# Editing a minibinder against bacterial flavin-dependent thymidylate synthase

The binder covers a mostly helical surface of bacterial flavin-dependent thymidylate synthase. A leucine, a tryptophan and two prolines give this patch a nonpolar center, while acidic side chains, arginines and an asparagine line its rim. All structures and effects on binding described here are computed predictions, not measurements.

Target sequence: MEVKLITTTPNYLRLIWLAARTCYSPLSPIGLLEQEAPVDEMLRLVDHLLKKRHLSVLEHCTMTFAVENVSRTLLAQYSRHRIGVSLSVQSQRYVSERHENQIFDFVLPDEIDRTDEAKRAFFRAMDQAQQAYNELLALGVKREDARFVLPGGAGTNFVTSLNLRSFLDVYQKRVLTPGAQWEIKEMLQRMAGLLLEREPWLAPYLRPEL

Starting binder, 64 residues: RIDRPFFLTDLFGRFLSEEGGEDFRELFIRIYEAAQNGPLTPEEMEEFFREFLEIRERARRRRR

Folding the sequences together gives this model.
């Protein structure tokens, strides 16, 4: 699994402060841009807004990630998050998985990697799926139908964009709530780590518990 | 178990506290400003973590 931050809205904190102040200030938004706000004033306002569940101002802040070599099982789970989430997936319809000397990219779960017997069973299934895909293409089956033999463990790559409100909601549901699958949890934890390098004030809102 | 993400959570809590010291406030502002110049590096995070521990130790000694 590879996760990289492509871009973010610069300075989340100031943007949230500006958006919130625009609702109540007699100054125009351009007038507010000319004001200096101390970092501690902005942090106290944002913490107050989050505690009061005034979350719409967070939608001004966005992030975009590149995600590589995650399972199609993860993709099916992640794609259920539709509000404030954009997703562009590398297509199995237009990109061939025809491989003559190797198996398609796949995710090997740690639970399967624990024993040689489980690994051999998994790799045998992956190799059989690769052979079936190649046979269907050789029979003239179109890629869009031949892909039906590719397993949920097959690797995929995508670009995803979220706003901050949607990210915190997805993080709460998949990371902070018990029962989420380990792979989607790991992806979101890596995304959170990349955000914290830029927006360290987010730390208290991304922790599991003390 | 010392973890860099946990110290940021504790530091931010101390920043918002009415009992928070000026040293905690100044450290958090410096971390925030460093992050605006580019992503925080592992080396920067480790150094900020060590500063946090030192400030916390001084604050404990001053209480009594």

The binder meets this surface with two helices and a loop. From its first helix, L8, F12 and F15 reach the target's nonpolar center around L43, P200, W201 and P204, joined by F28 and I31 from the second. At the rim, binder R25 forms a salt bridge with target D40, binder Y32 hydrogen-bonds to target N11, and the backbone of binder L40 pairs with that of target E197.

Every edit is made to the binder. Each step is compared with the current lead, which at first is the starting design.

## Step 1: L8M/F12M/A35I/L40P

L8M/F12M/A35I/L40P ranks far lower than the current lead, and the variant has no reliable placement. Flexible methionines replace side chains that rested on target P200, W201 and their neighbors, while isoleucine adds bulk beside target R198. Proline lacks a backbone NH and restricts the loop, so it may disturb the pairing with target E197. These effects cannot be separated.

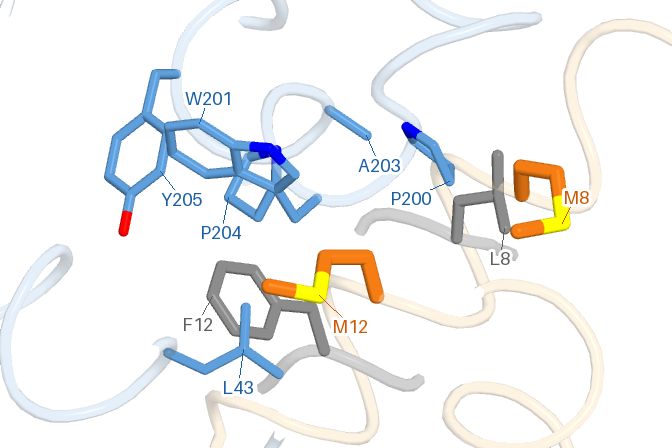
Binder edits F12M and L8M near target L43, P200, W201 and P204, with old side chains gray, new ones orange and target residues blue. Here and below, any dashes link polar atoms that lie close in one sampled model; only those that persist from model to model count as bonds in the text.

## Step 2: F12Y/F15W/F28V/L40Q

The calculation strongly disfavors F12Y/F15W/F28V/L40Q. All three phenylalanines lay against target L43, and the leucine against target P200. Changing their size or polarity together plausibly spoils the nonpolar fit, but the new contacts are too uncertain to read.

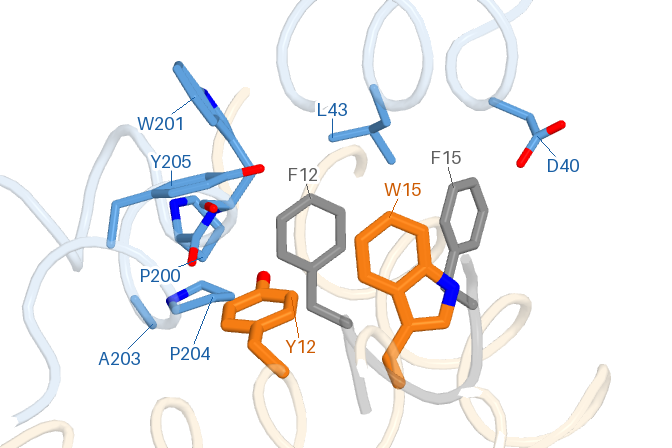
Binder edits F12Y and F15W with target D40, L43, W201 and Y205.

## Step 3: T9Y/Y32M

T9Y/Y32M scores far below the current lead and yields no dependable complex. A large ring replaces the threonine beside target P204 and R207, and methionine cannot reproduce the tyrosine's hydrogen bond to target N11. Either edit could be responsible.

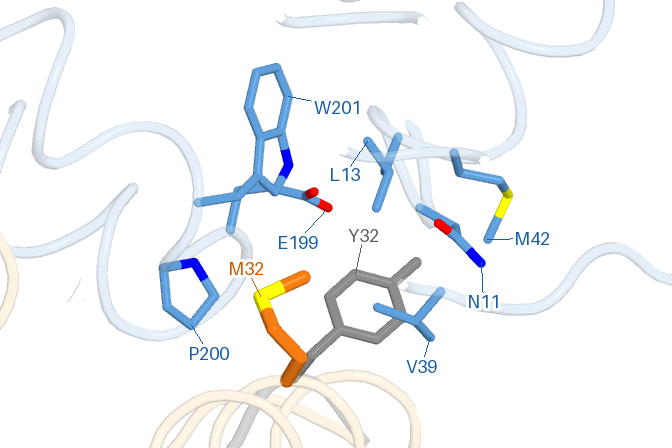
Binder edit Y32M among target N11, L13, V39 and W201.

## Step 4: L40N

L40N ranks lower. This loop residue keeps its backbone hydrogen bond and packing with target E197 but loses touch with target P200. New contacts from binder P5 to target R207 and from binder Y32 to target P200 do not compensate. The leucine side chain therefore seems to matter in its own right, probably because it covers a proline ring better than a polar amide can.

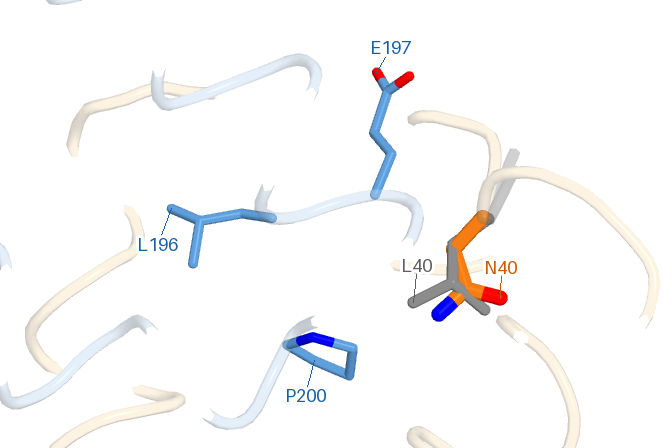
Binder edit L40N beside target L196, E197 and P200.

## Step 5: F6M/F12Y/L16S/Q36V

F6M/F12Y/L16S/Q36V is heavily disfavored, with no trustworthy pose. Binder F6 and Q36 had little contact to lose, so suspicion falls on the other two edits. Tyrosine brings a hydroxyl toward target L43 and W201, and serine removes most of the side chain that lay along target R44 and D47.

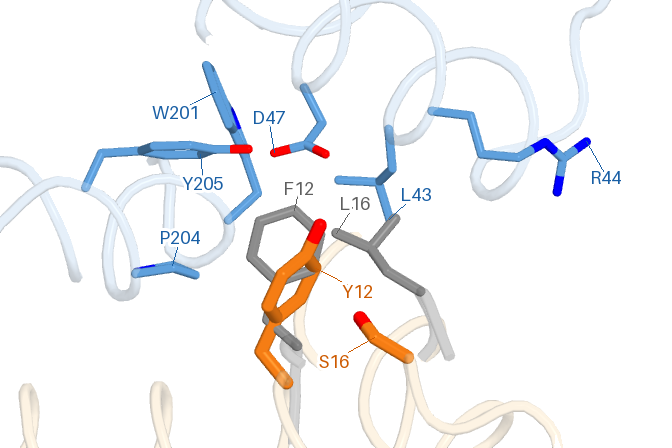
Binder edits F12Y and L16S with target L43, R44, D47 and W201.

## Step 6: Q36H/L40Y

Q36H/L40Y scores below the current lead. The glutamine only grazed target N11, R198 and E199, whereas the leucine sat against target E197 and P200. Tyrosine may fit that spot poorly, although the variant's placement is too doubtful to tell.

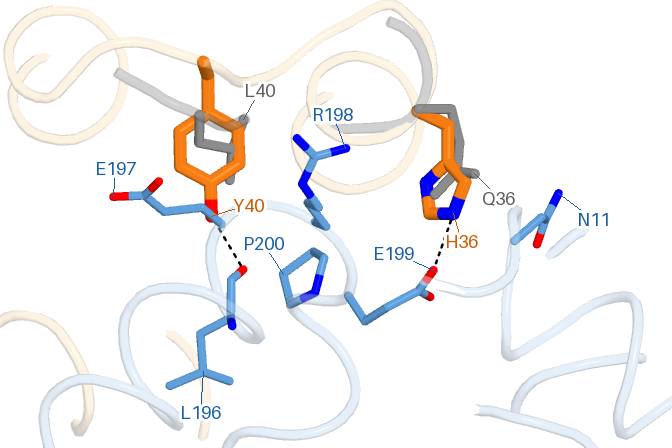
Binder edits L40Y and Q36H near target N11, E197, R198 and P200.

## Step 7: R25Y/F28L/I29Y/A35T

With R25Y/F28L/I29Y/A35T, the design ranks much lower and finds no settled position. The edits remove the charge that paired with target D40, shrink the side chain on target L43 and W201, and put a branched residue against target R198 and P200. Binder I29 had no consistent contact. The missing salt bridge is only one possible cause.

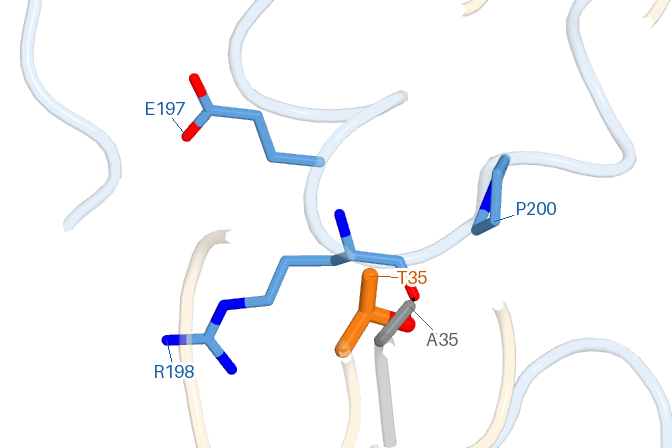
Binder edit A35T beside target E197, R198 and P200.

## Step 8: Y32K

Y32K scores far below the current lead, leaving no credible pose. The tyrosine ring lay against target L13, V39 and W201 while the residue hydrogen-bonded to target N11. Lysine can donate hydrogen bonds, but its charged, flexible chain is probably a poor match for those nonpolar neighbors.

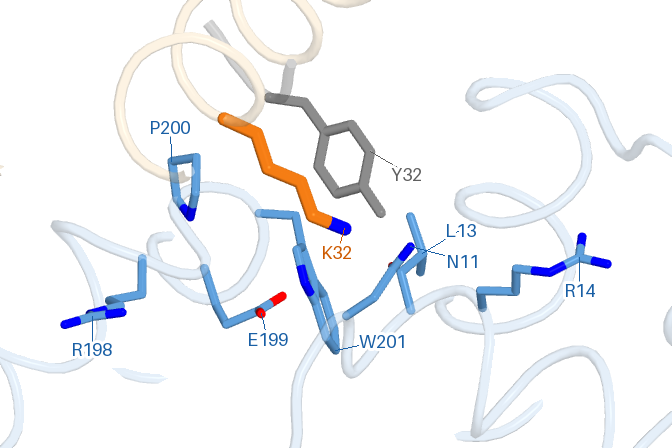
Binder edit Y32K, laid onto the earlier design's pose, with target N11, L13 and W201.

## Step 9: L8W/R25D

The calculation disfavors L8W/R25D by a wide margin and cannot place the variant reliably. Tryptophan may crowd the leucine's site on target P200 and A203. Aspartate replaces the positive partner of target D40 with a like charge. Both substitutions tried for binder R25 accompany large losses, though neither is tested alone.

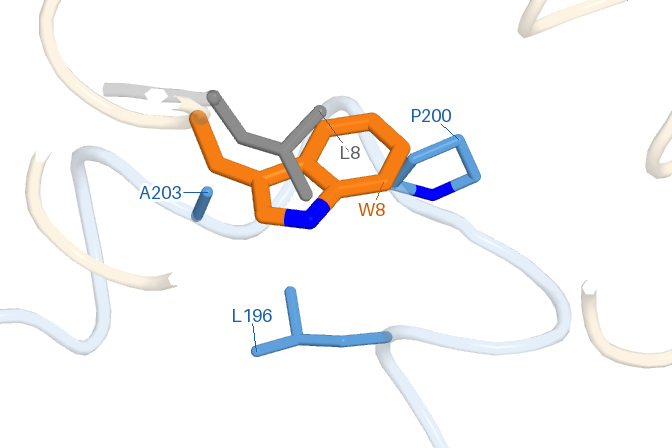
Binder edit L8W, superimposed on the earlier design's pose, with target L196, P200 and A203.

## Step 10: Y32F

Y32F ranks far lower, again without a well-defined complex. Phenylalanine retains the ring that met target L13, V39 and W201 and lacks only the hydroxyl. This points to the hydrogen bond with target N11 as an anchor. A need for a hydroxyl held in place by a rigid ring would also fit the lysine and methionine results.

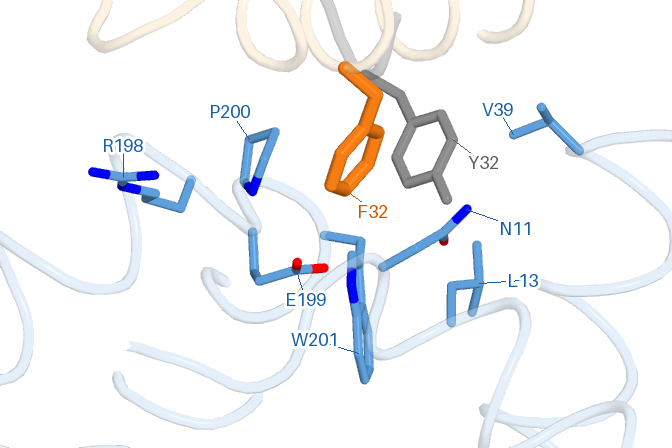
Binder edit Y32F, overlaid on the earlier design's pose, with target N11, L13, V39 and W201.

## Step 11: L16M/F28M

L16M/F28M ranks higher and replaces the starting design as the current lead. Binder M16 keeps the leucine's contacts with target R44 and D47, while binder M28 stays on target W201 but leaves L43. Elsewhere, binder F15 gains packing on target R44 and binder Q36 on target N11, and binder T9 loses its packing on target R207. Unbranched methionines may let the helices settle more comfortably, but neither edit can be credited alone.

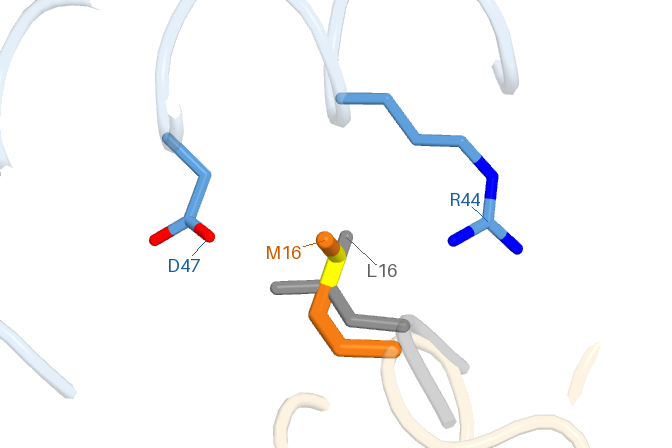
Binder edit L16M beside target R44 and D47.

## Step 12: P5L/T9A

P5L/T9A is favored by the calculation, and both edits are carried forward. Where the proline touched target R207, leucine reaches the nonpolar target residues A203 and L206. Alanine gives up the threonine's hydrogen bonds to the backbone of target A203 and R207, and its contacts with P204 and E209, resting directly against A203 and R207 instead.

Binder M16 now meets target P204 and Y205, although both it and binder F15 lose backbone hydrogen bonds to target R44. Better nonpolar packing appears to outweigh the lost polar contacts.

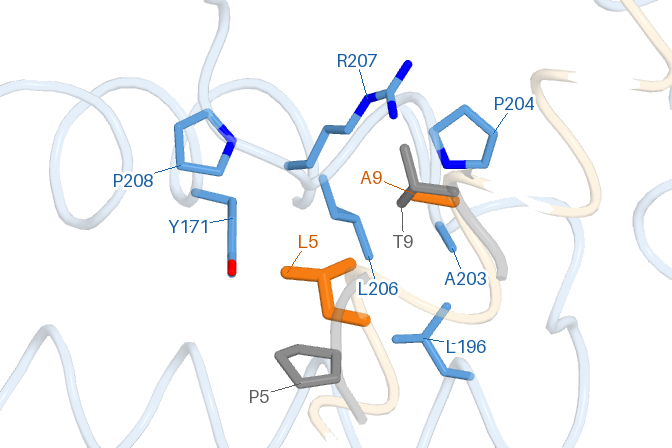
Binder edits T9A and P5L with target A203, P204, L206 and R207.

## Step 13: F12H

F12H scores above the current lead and takes its place. The phenylalanine touched target L43, P200, W201 and P204, and histidine retains only P204, so local packing does not explain the gain. However, binder F15 and M16 recover their backbone hydrogen bonds to target R44, and binder A9 gains target P204, even as binder M16 and Y32 shed some packing. The smaller ring may allow the first helix to reseat.

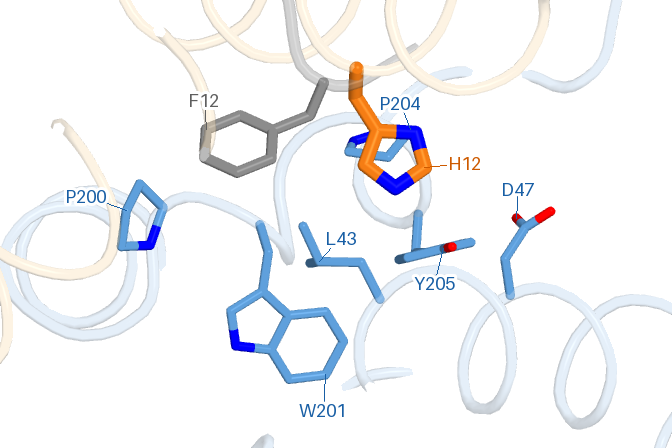
Binder edit F12H among target L43, D47, W201, P204 and Y205.

## Step 14: Q36R

Q36R ranks about level with the current lead and is not kept. Arginine preserves the glutamine's packing on target N11, adds hydrogen bonds to N11 and the backbone of target R198, and forms a salt bridge with target E199. The cost of ordering and desolvating a long, charged side chain may cancel these additions.

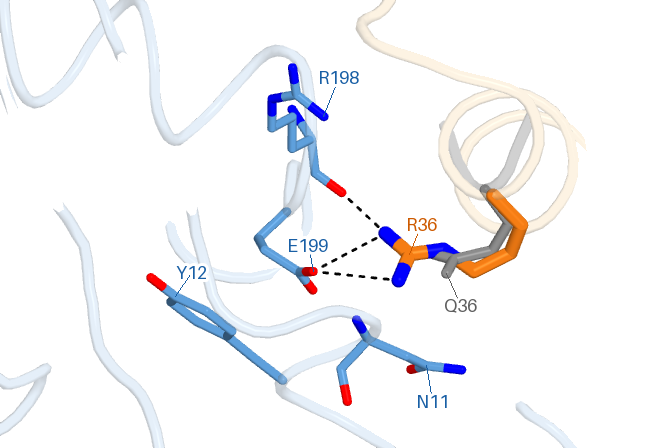
Binder edit Q36R with target N11, Y12, R198 and E199.

## Step 15: I2F/D10E/E26R/I31V

The calculation favors I2F/D10E/E26R/I31V, which becomes the current lead. Binder D10 only brushed target R207, whereas glutamate, one carbon longer, forms a salt bridge with it. Binder V31 keeps the isoleucine's contact with target P200, and positions 2 and 26 make no lasting contact before or after. Binder L8 gains target L196, while binder E18 loses a salt bridge with target R44. The new ion pair may contribute, but its share is not isolated.

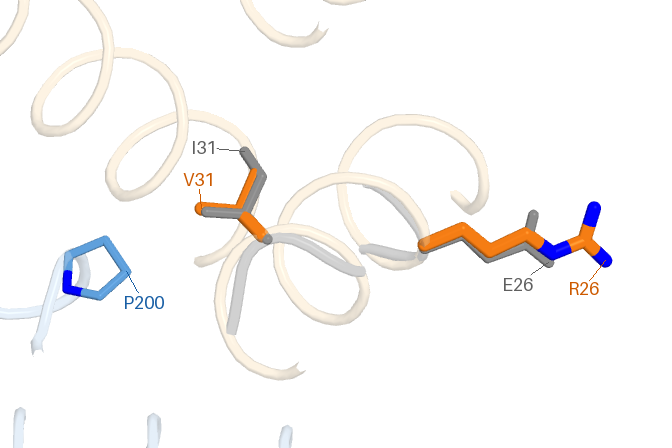
Binder edits I31V and E26R, shown with target P200.

## Step 16: F6R/G20A

F6R/G20A scores roughly the same as the current lead, which is retained. The phenylalanine scarcely reached target R207. Arginine puts a like charge near it, and the salt bridge from binder E10 disappears. Binder position 20, in a loop, has no regular target contact in either form. The contacts do not explain why these changes cost so little.

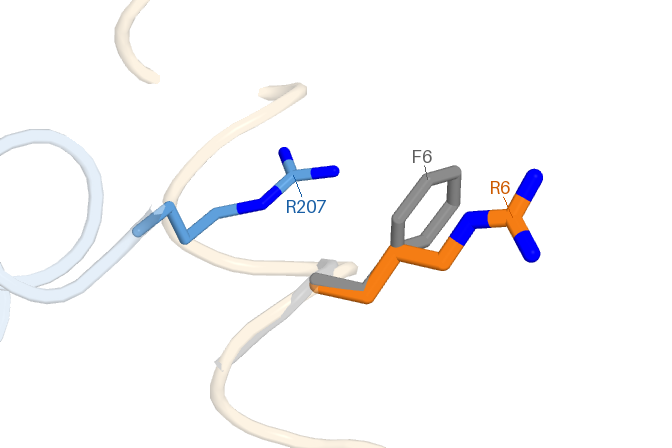
Binder edit F6R near target R207.

## Step 17: F15L/A35L

F15L/A35L ranks far lower, and its pose is unresolved. Binder F15 spanned target D40, L43 and R44, a surface that leucine may cover less well. Binder A35 sat against target R198 and P200, where leucine may be too large. All three larger residues tried at position 35 accompany large losses, always alongside other edits.

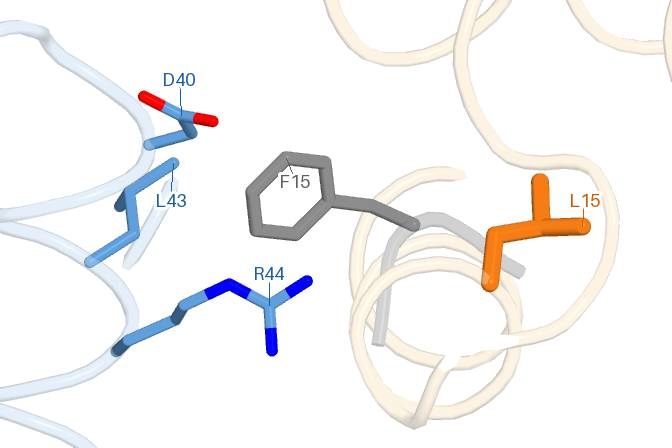
Binder edit F15L with target D40, L43 and R44.

## The resulting design

The best design is the lead from step 15, which carries I2F/P5L/T9A/D10E/F12H/L16M/E26R/F28M/I31V. It ranks far higher than the start, and its interface is predicted with confidence.

Final sequence: RFDRLFFLAELHGRFMSEEGGEDFRRLMIRVYEAAQNGPLTPEEMEEFFREFLEIRERARRRRR

In this model, binder H12 also hydrogen-bonds to target Y205, binder R4 forms a salt bridge with target E197, and both new methionines touch target L43.

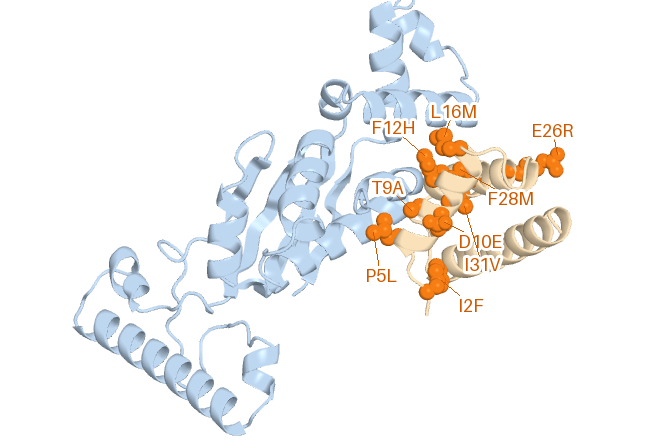
The whole final complex, with the target pale blue, the binder pale orange and side chains that differ from the start as orange spheres.

## What this target wants from a binder

The predictions most clearly favor tyrosine at binder position 32, with its ring on target L13 and V39 and a hydrogen bond to target N11. At binder position 40 they prefer leucine, which covers target P200 while its backbone pairs with target E197. At binder position 12, beside target P204 and Y205, they prefer histidine to phenylalanine.

Other preferences rest on combined edits and are less certain. The favored designs surround target L43 with binder F15 and flexible methionines at 16 and 28. Along target P200 to R207, they use leucines at binder positions 5 and 8 and small alanines at 9 and 35. At the rim, binder R25 and E10 complement the charges of target D40 and R207.

The predictions argue against removing the hydroxyl of binder Y32 or making position 40 polar and, more tentatively, against enlarging positions 8, 9 and 35 or replacing F15 and R25. Extra polar contacts at the rim do not by themselves ensure stronger predicted binding.